# Mutating a minibinder against a DUF664 protein

The target, a DUF664 domain-containing protein from Chloroflexota: MVYEAESGQRRWLLKAVRESSGELFSQFQGVNETALRWRPARGEWCLKEVAAHLRDAELLYQRQIELIVREPEPRLPHEPIDVLPSENDYRDEPLQRLLQEYEEAREETVWLLRMLGEDEWQRCGLHPYRGRISLYDIARELHEHDLEHLYQARRLRESLLARR

The starting minibinder, 67 residues long: MSEEEFEELIRRAKRLLRPYIRNRDAVPYEERVSVYFRAVKAFRLYREGKGDPELLRALIAEMESAQ

Structure prediction before any mutation:
């Protein structure tokens, strides 16, 4: 009843999601407060804003996944987390707290996803803009979202090193 | 209970949770899901300063008895 290709897909996604989050976490190490707050241009994010976004998005993904596990085809929550908050709001939150919340939510999500079988992974929720999406779709999104912001964070760090 | 003792309960619960919910042969699916949701709720409440040590102790005992 377990398809080897589908089992391999779940194993691959779970490994990918843990690796990409670990790579992201490492981008924030050894960066002083001034550098964390630096924006390379108007309308672009600083490292602290990237960290805050990762935390907010992770909590949203976690709620979506948990709801799909609890209910058949639930309406999925969606919040405007892509609206960049004022710099002062994120500057007032300690980086360590943002990263801790991000990591804890990811760890809990991986625990949940890891205990599920193929039938559960195929369960769907109803997203207001994306339509009917499965746990496979959300797990892929977790990984792709990590990679998007990993690239962004690496660019920021490179720019900061060039300014020294 | 001190903040340090409560934090240790959280860490202990997290160490027990992963192998507990992955033990498909020994723990029924519905029980594993129930424990997951109760555990993460306890962790979230702790982060909010509203932690419940009795809940954590009960969860720890439940997870330990299945091992």
């Amino acid at each position: 009843m377990v398809y080897e290709a589908e089992s391999g897909q779940r194993r691959w996604l779970l490994k990918a999601v843990r690796e990409s989050s670990g790579e992201l976490f490492s981008q924030f190490q050894g960066v002083n407060e001034t550098a964390l707050r630096w924006r390379p241009a108007r309308g672009e994010w600083c490292l602290k804003e990237v960290a805050a976004h990762l935390r907010d998005a992770e909590l949203l993904y976690q709620r979506q996944i948990e709801l799909i596990v609890r209910e058949p085809e639930p309406r999925l929550p969606h919040e405007p987390i892509d609206v960049l908050p004022s710099e002062n709001d994120y500057r007032d939150e300690p980086l360590q707290r943002l990263l801790q919340e991000y990591e804890e939510a990811r760890e809990e999500t991986v625990w949940l996803l890891r205990m599920l079988g193929e039938d559960e992974w195929q369960r769907c929720g109803l997203h207001p803009y994306r339509g009917r999406i499965s746990l496979y779709d959300i797990a892929r999104e977790l990984h792709e979202h990590d990679l998007e912001h990993l690239y962004q964070a690496r660019r920021l760090r490179e720019s900061l090193l060039a300014r020294r | 209970m001190s903040e340090e003792e409560f934090e240790e309960l959280i860490r202990r619960a997290k160490r027990l949770l992963r192998p507990y919910i992955r033990n498909r042969d020994a723990v029924p699916y519905e029980e594993r899901v129930s424990v997951y949701f109760r555990a993460v709720k306890a962790f979230r409440l702790y982060r909010e300063g509203k932690g419940d040590p009795e809940l954590l102790r009960a969860l720890i005992a439940e997870m330990e008895s299945a091992q």

The site is mostly helical. The target's W111, L112, M115 and V69 offer nonpolar surface, bordered by the acidic E66, E104, E108 and E120 and the basic R70 and R114. The binder meets it with its first two helices. Every structure and effect here is computed, and none is measured. Each variant is compared with the parent sequence, the best design so far.

## K14E, R18A and Y36L

What happens when both helices change together? The variant ranks far worse, with no reliable placement. In the parent, K14 pairs with target E104, binder R18 sits near target R114, and Y36 hydrogen-bonds to target E66 and the E108 backbone. Charge reversal or the lost tyrosine could be responsible.

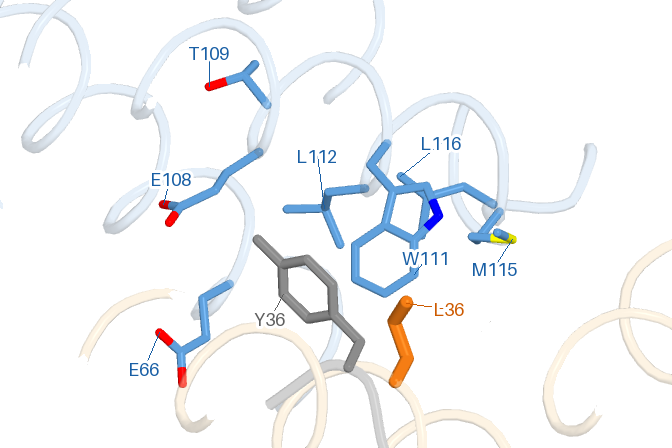
Y36L near target E66, E108 and M115, with the old side chain gray, the new one orange and target residues blue. Each close-up shows one of several predicted models, with close polar atoms joined by dashes; only those that persist from model to model count as bonds in the text.

## L17E and R32N

How does a polar substitution in each helix fare? The modelled interaction gets much weaker, and the pose becomes uncertain. L17 rests against target W111, where a carboxylate is probably unwelcome, though R32, which grazes target M115, changes too.

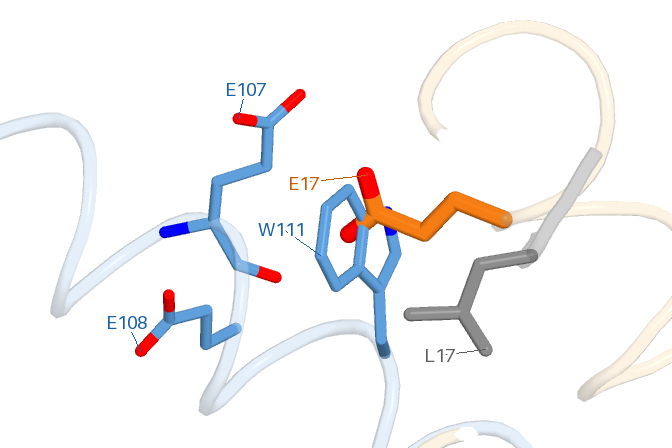
L17E overlaid on the parent's pose, near target E107, E108 and W111.

## R32W, F37H and F43N

Can helix 2 trade its aromatic rings around? This variant is far inferior by the score and lacks a dependable pose. F37 covers target E66, V69 and R70, and F43 meets target W111. Polar replacements may suit these contacts poorly, but their effect cannot be separated from that of R32W.

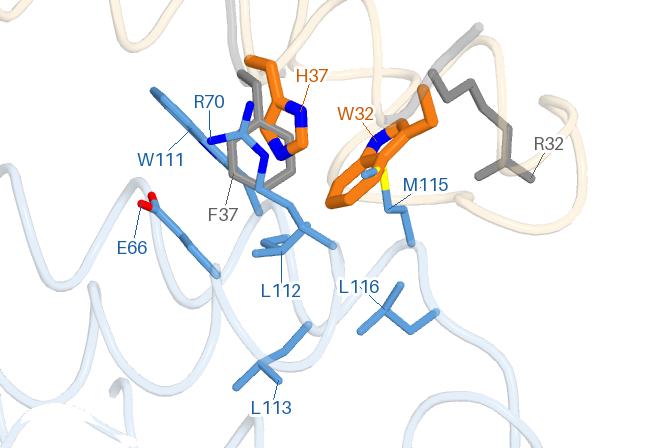
F37H and R32W overlaid on the parent's pose, near target E66, R70 and M115.

## Y29V and Y36F

What if helix 2 gives up two tyrosines? The variant comes out far behind in the prediction. The binder shifts, and V29 touches target V69 and E120, where Y29 touched L116 and E120. F36 keeps nonpolar contacts but has no hydroxyl for either hydrogen bond, while F37 leaves target V69 and R70.

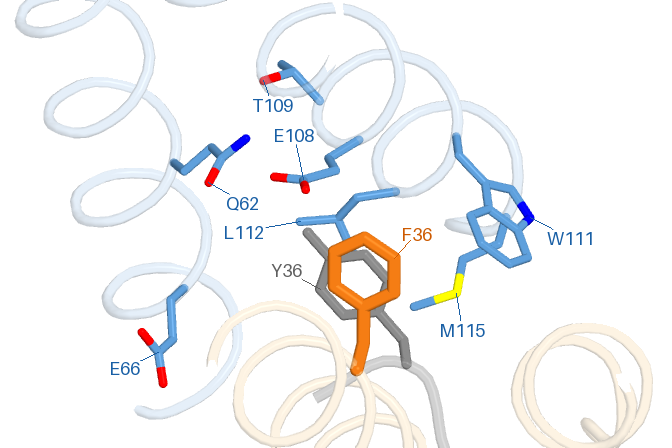
Y36F among target E66, E108, W111 and L112.

## R32Q

Does glutamine serve at position 32? It is predicted to bind much more weakly, with no trustworthy pose. The parent's R32 only brushes target M115, so the contacts do not explain the drop.

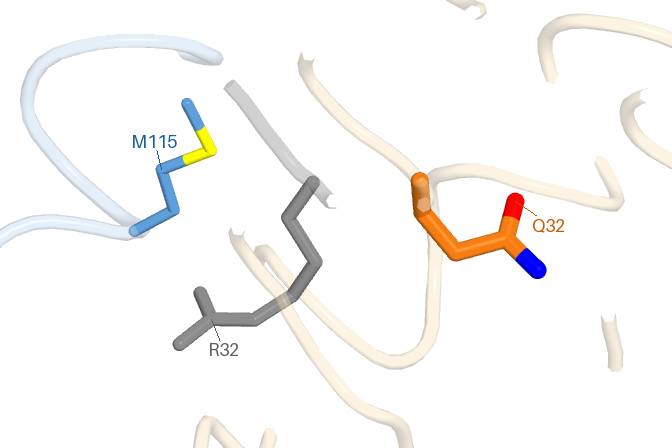
R32Q overlaid on the parent's pose, beside target M115.

## R18Y

How does a ring do at position 18 of helix 1? It ranks far worse. Y18 removes a positive charge near target R18 and R114, and both touches and hydrogen-bonds to R114. However, binder R22 loses contact with R114, and Y36 loses its bond to target E66. Whether these losses cause the drop is unclear.

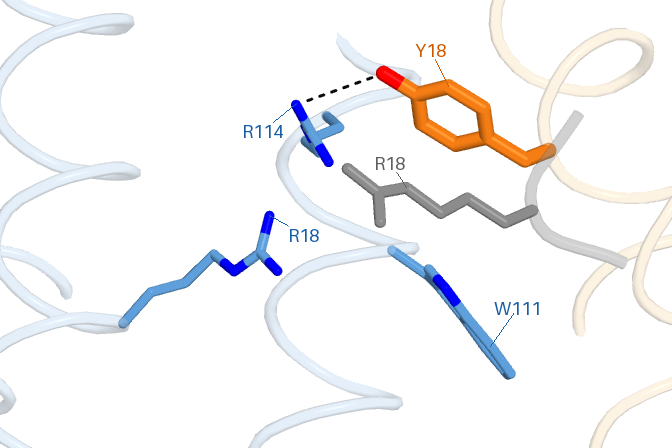
R18Y beside target R18, W111 and R114.

## Y36E

What does glutamate do in the middle of helix 2? The modelled interaction gets far weaker, and no convincing complex forms. Y36 lies against target E108, L112 and M115. Glutamate likely fails to replace that ring surface while bringing negative charge near target E66 and E108.

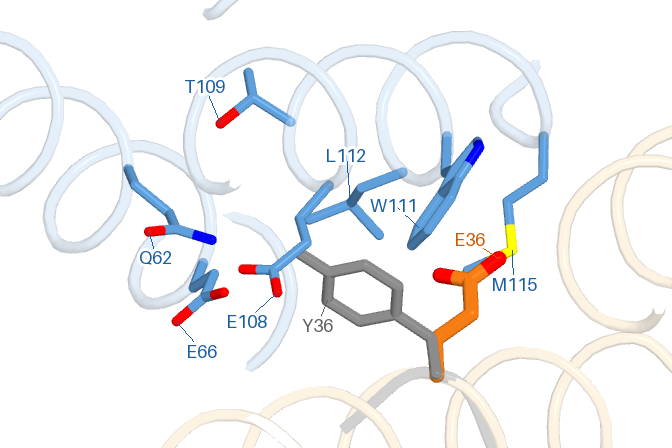
Y36E overlaid on the parent's pose, near target E66, E108 and L112.

## I21M, Y36R and V40R

How do a methionine and two arginines fare? The variant is far inferior by the score, its placement unresolved. I21 touches target W111 and M115, and V40 touches target E108. Arginines might complement the nearby acids, but plausibly fit poorly where Y36 and V40 sit against the target helix.

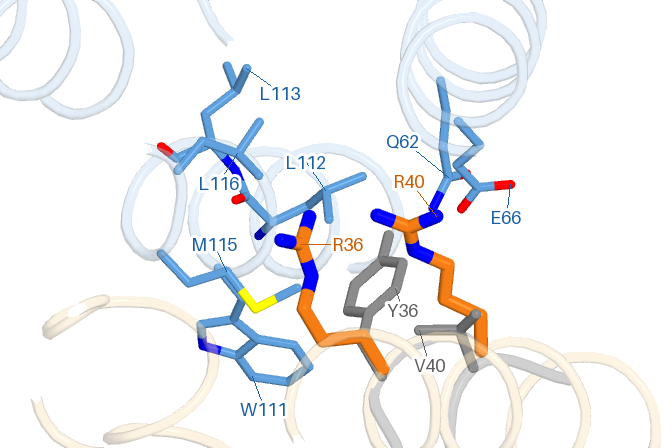
Y36R and V40R overlaid on the parent's pose, near target E66, W111 and L112.

## I21V, F43L and R47Q

What comes of three smaller side chains? The variant falls far behind in the prediction, without a reliable pose. I21 and F43 both meet target W111, and R47 forms salt bridges to target E104 and E108. Lost bulk or lost charge could account for it.

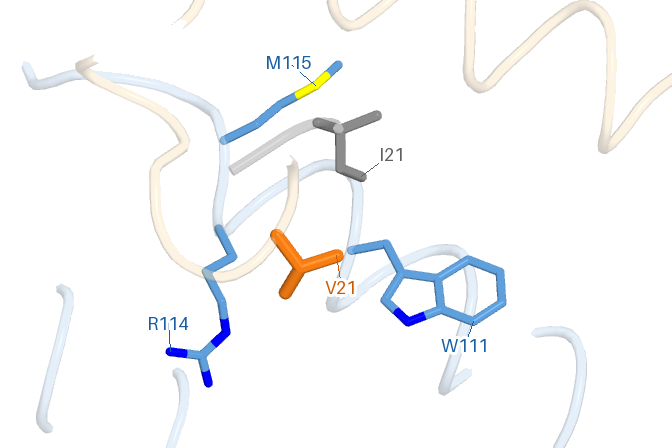
I21V overlaid on the parent's pose, near target W111, R114 and M115.

## V33L

Does one more carbon matter at position 33 of helix 2? The variant ranks better and becomes the parent sequence. V33 touches only target M115, while L33 also reaches target V69. Spanning the two nonpolar side chains appears to outweigh the loss of Y36's hydrogen bond to target E66.

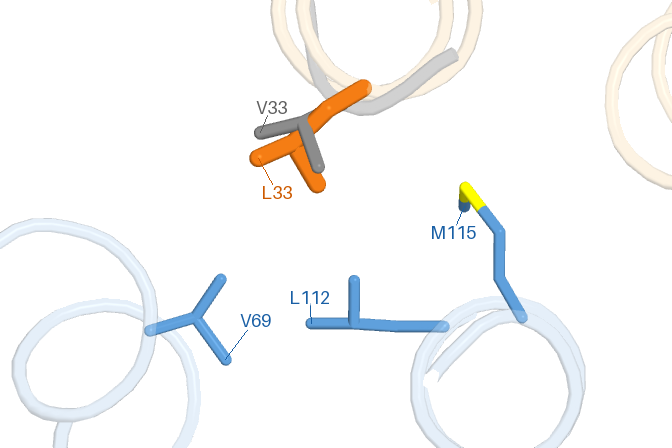
V33L among target V69, L112 and M115.

## L17Y, R18M and R44H

What follows from replacing a leucine and two arginines? Predicted binding is much weaker, and the pose is uncertain. Binder L17 and R18 both touch target W111 in this parent, and R44 pairs with target E66. Histidine, shorter and mostly neutral, would struggle to keep that salt bridge, though it may not be the only cause.

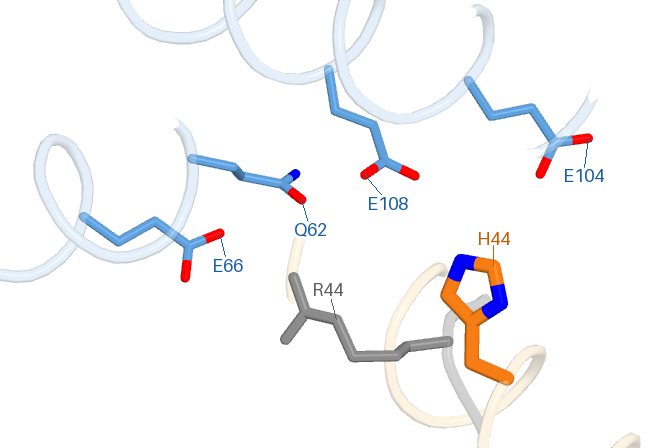
R44H overlaid on the parent's pose, near target E66, E104 and E108.

## L33Q, F37V and R47M

How does helix 2 take these three substitutions? The variant ranks far worse and finds no dependable placement. L33 and F37 both cover target V69, and the mutations make one polar and the other smaller. Methionine also lacks the charge R47 offers target E104 and E108.

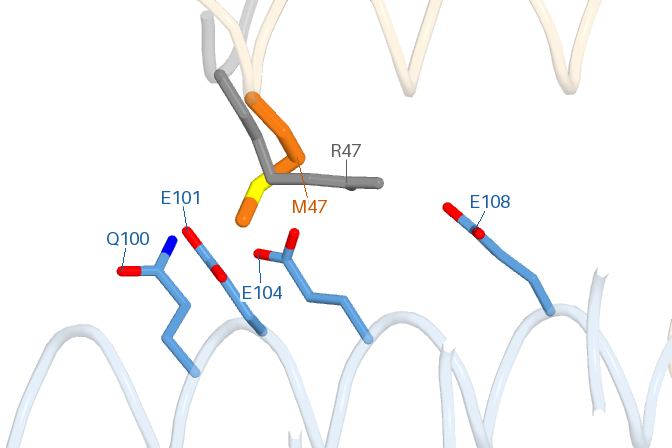
R47M overlaid on the parent's pose, near target E104 and E108.

## R18E, A39I and F43L

What about a charge reversal alongside two nonpolar swaps? The variant is superior by the score, and all three mutations carry forward. Position 18 trades contact with target W111 for a salt bridge to target R114. L43 meets W111, whereas F43 only skimmed target E108 in this parent, and position 39 makes no steady contact either way.

Binder I10 also reaches W111, K14 pairs with target E107, and R22 no longer sits against R114. Better charge pairing is a plausible explanation, but no variant isolates it.

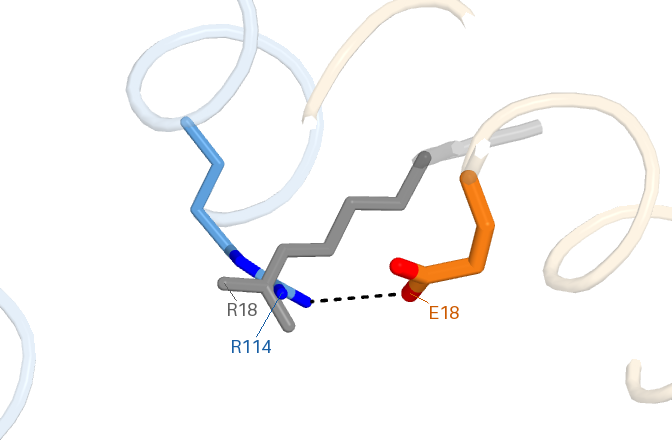
R18E beside target R114, with the old binder overlaid on the new pose.

## R32H and Y36F

Can histidine and phenylalanine stand in on helix 2? The modelled interaction gets much weaker, leaving the pose in doubt. By now R32 hydrogen-bonds to the target's M115 backbone and pairs with its E120, while Y36 bonds to its E108 backbone. Histidine probably lacks the reach and charge, and phenylalanine lacks the hydroxyl.

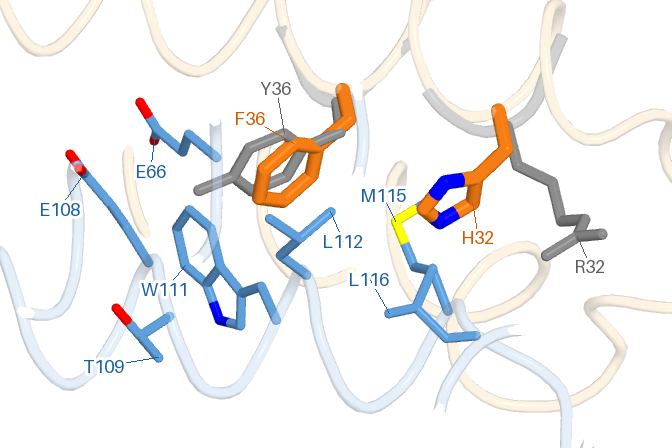
Y36F and R32H overlaid on the parent's pose, near target E108, W111 and M115.

## Y29D

How does aspartate fare near the start of helix 2? It is predicted to bind far more weakly, with no convincing pose. Y29 lies among target V69, L116, E120 and R123, hydrogen-bonding to R123 and the V69 backbone. Aspartate is likely too short to fill this space, and may repel E120.

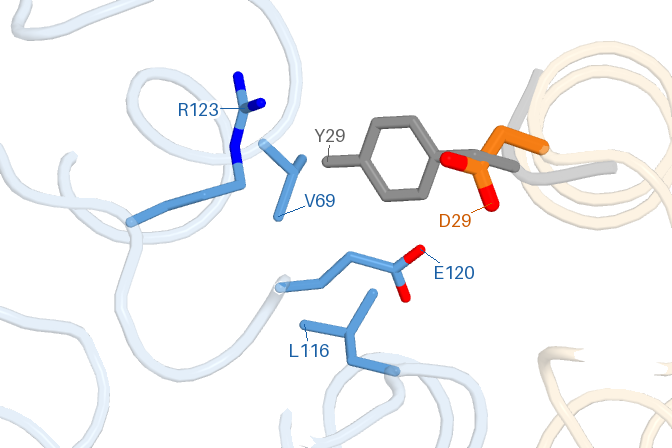
Y29D overlaid on the parent's pose, among target V69, L116, E120 and R123.

## I10V and G51S

What do small changes in helix 1 and a loop bring? The variant comes out ahead in the prediction and becomes the parent sequence. V10 touches target W111 as I10 did, position 51 has no steady target contact before or after, and K14 loses its salt bridge to target E107. The contacts do not explain the gain.

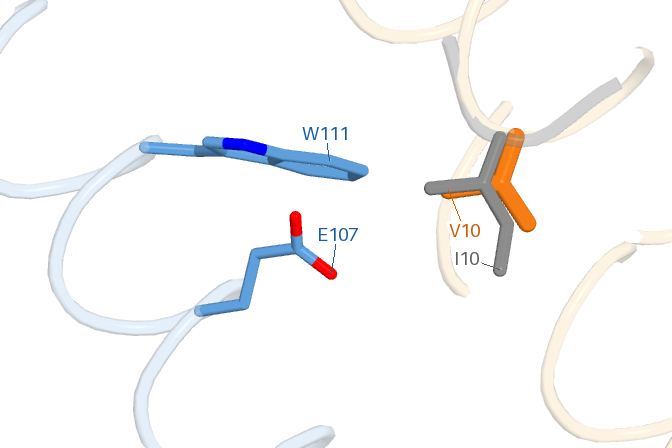
I10V beside target E107 and W111.

## E3L

Does leucine near the binder's N-terminus make a difference? The variant ranks about level, so the parent sequence stays. Neither side chain makes steady contact with the target. Elsewhere, Y29 gains contact with target R123, and Y36 loses a hydrogen bond to target E66.

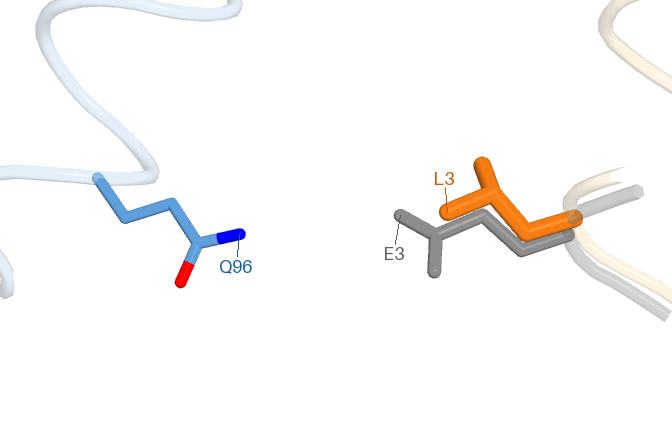
E3L with target Q96.

## What this target wants from a binder

The best design carries I10V, R18E, V33L, A39I, F43L and G51S. It ranks far better than the start, and its interface is predicted with confidence.

Its sequence: MSEEEFEELVRRAKRLLEPYIRNRDAVPYEERLSVYFRIVKALRLYREGKSDPELLRALIAEMESAQ

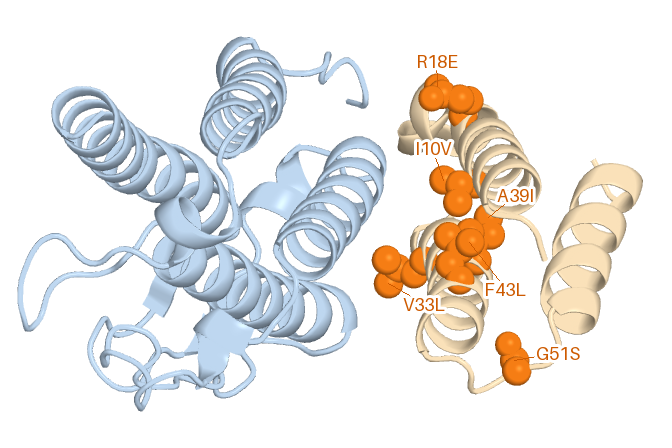
The final complex, with the target pale blue, the binder pale orange and the mutated side chains as orange spheres.

The predictions favor a nonpolar cover over target W111 and M115, supplied by binder V10, L17, Y20, I21, V40 and L43, with L33 and F37 over target V69. They favor tyrosines at binder positions 29 and 36, where each provides a ring and hydrogen-bonds to the target backbone. Around this core they favor complementary charges: binder E18 for target R114, R32 for E120, R44 for E66 and E108, and R47 for E104 and E108.

The clearest things to avoid are acids at binder positions 29 and 36, glutamine at 32 and tyrosine at 18, each heavily penalized on its own. Polar residues in the nonpolar cover and removal of R44 or R47 also look unfavorable, though those changes appear only alongside other mutations.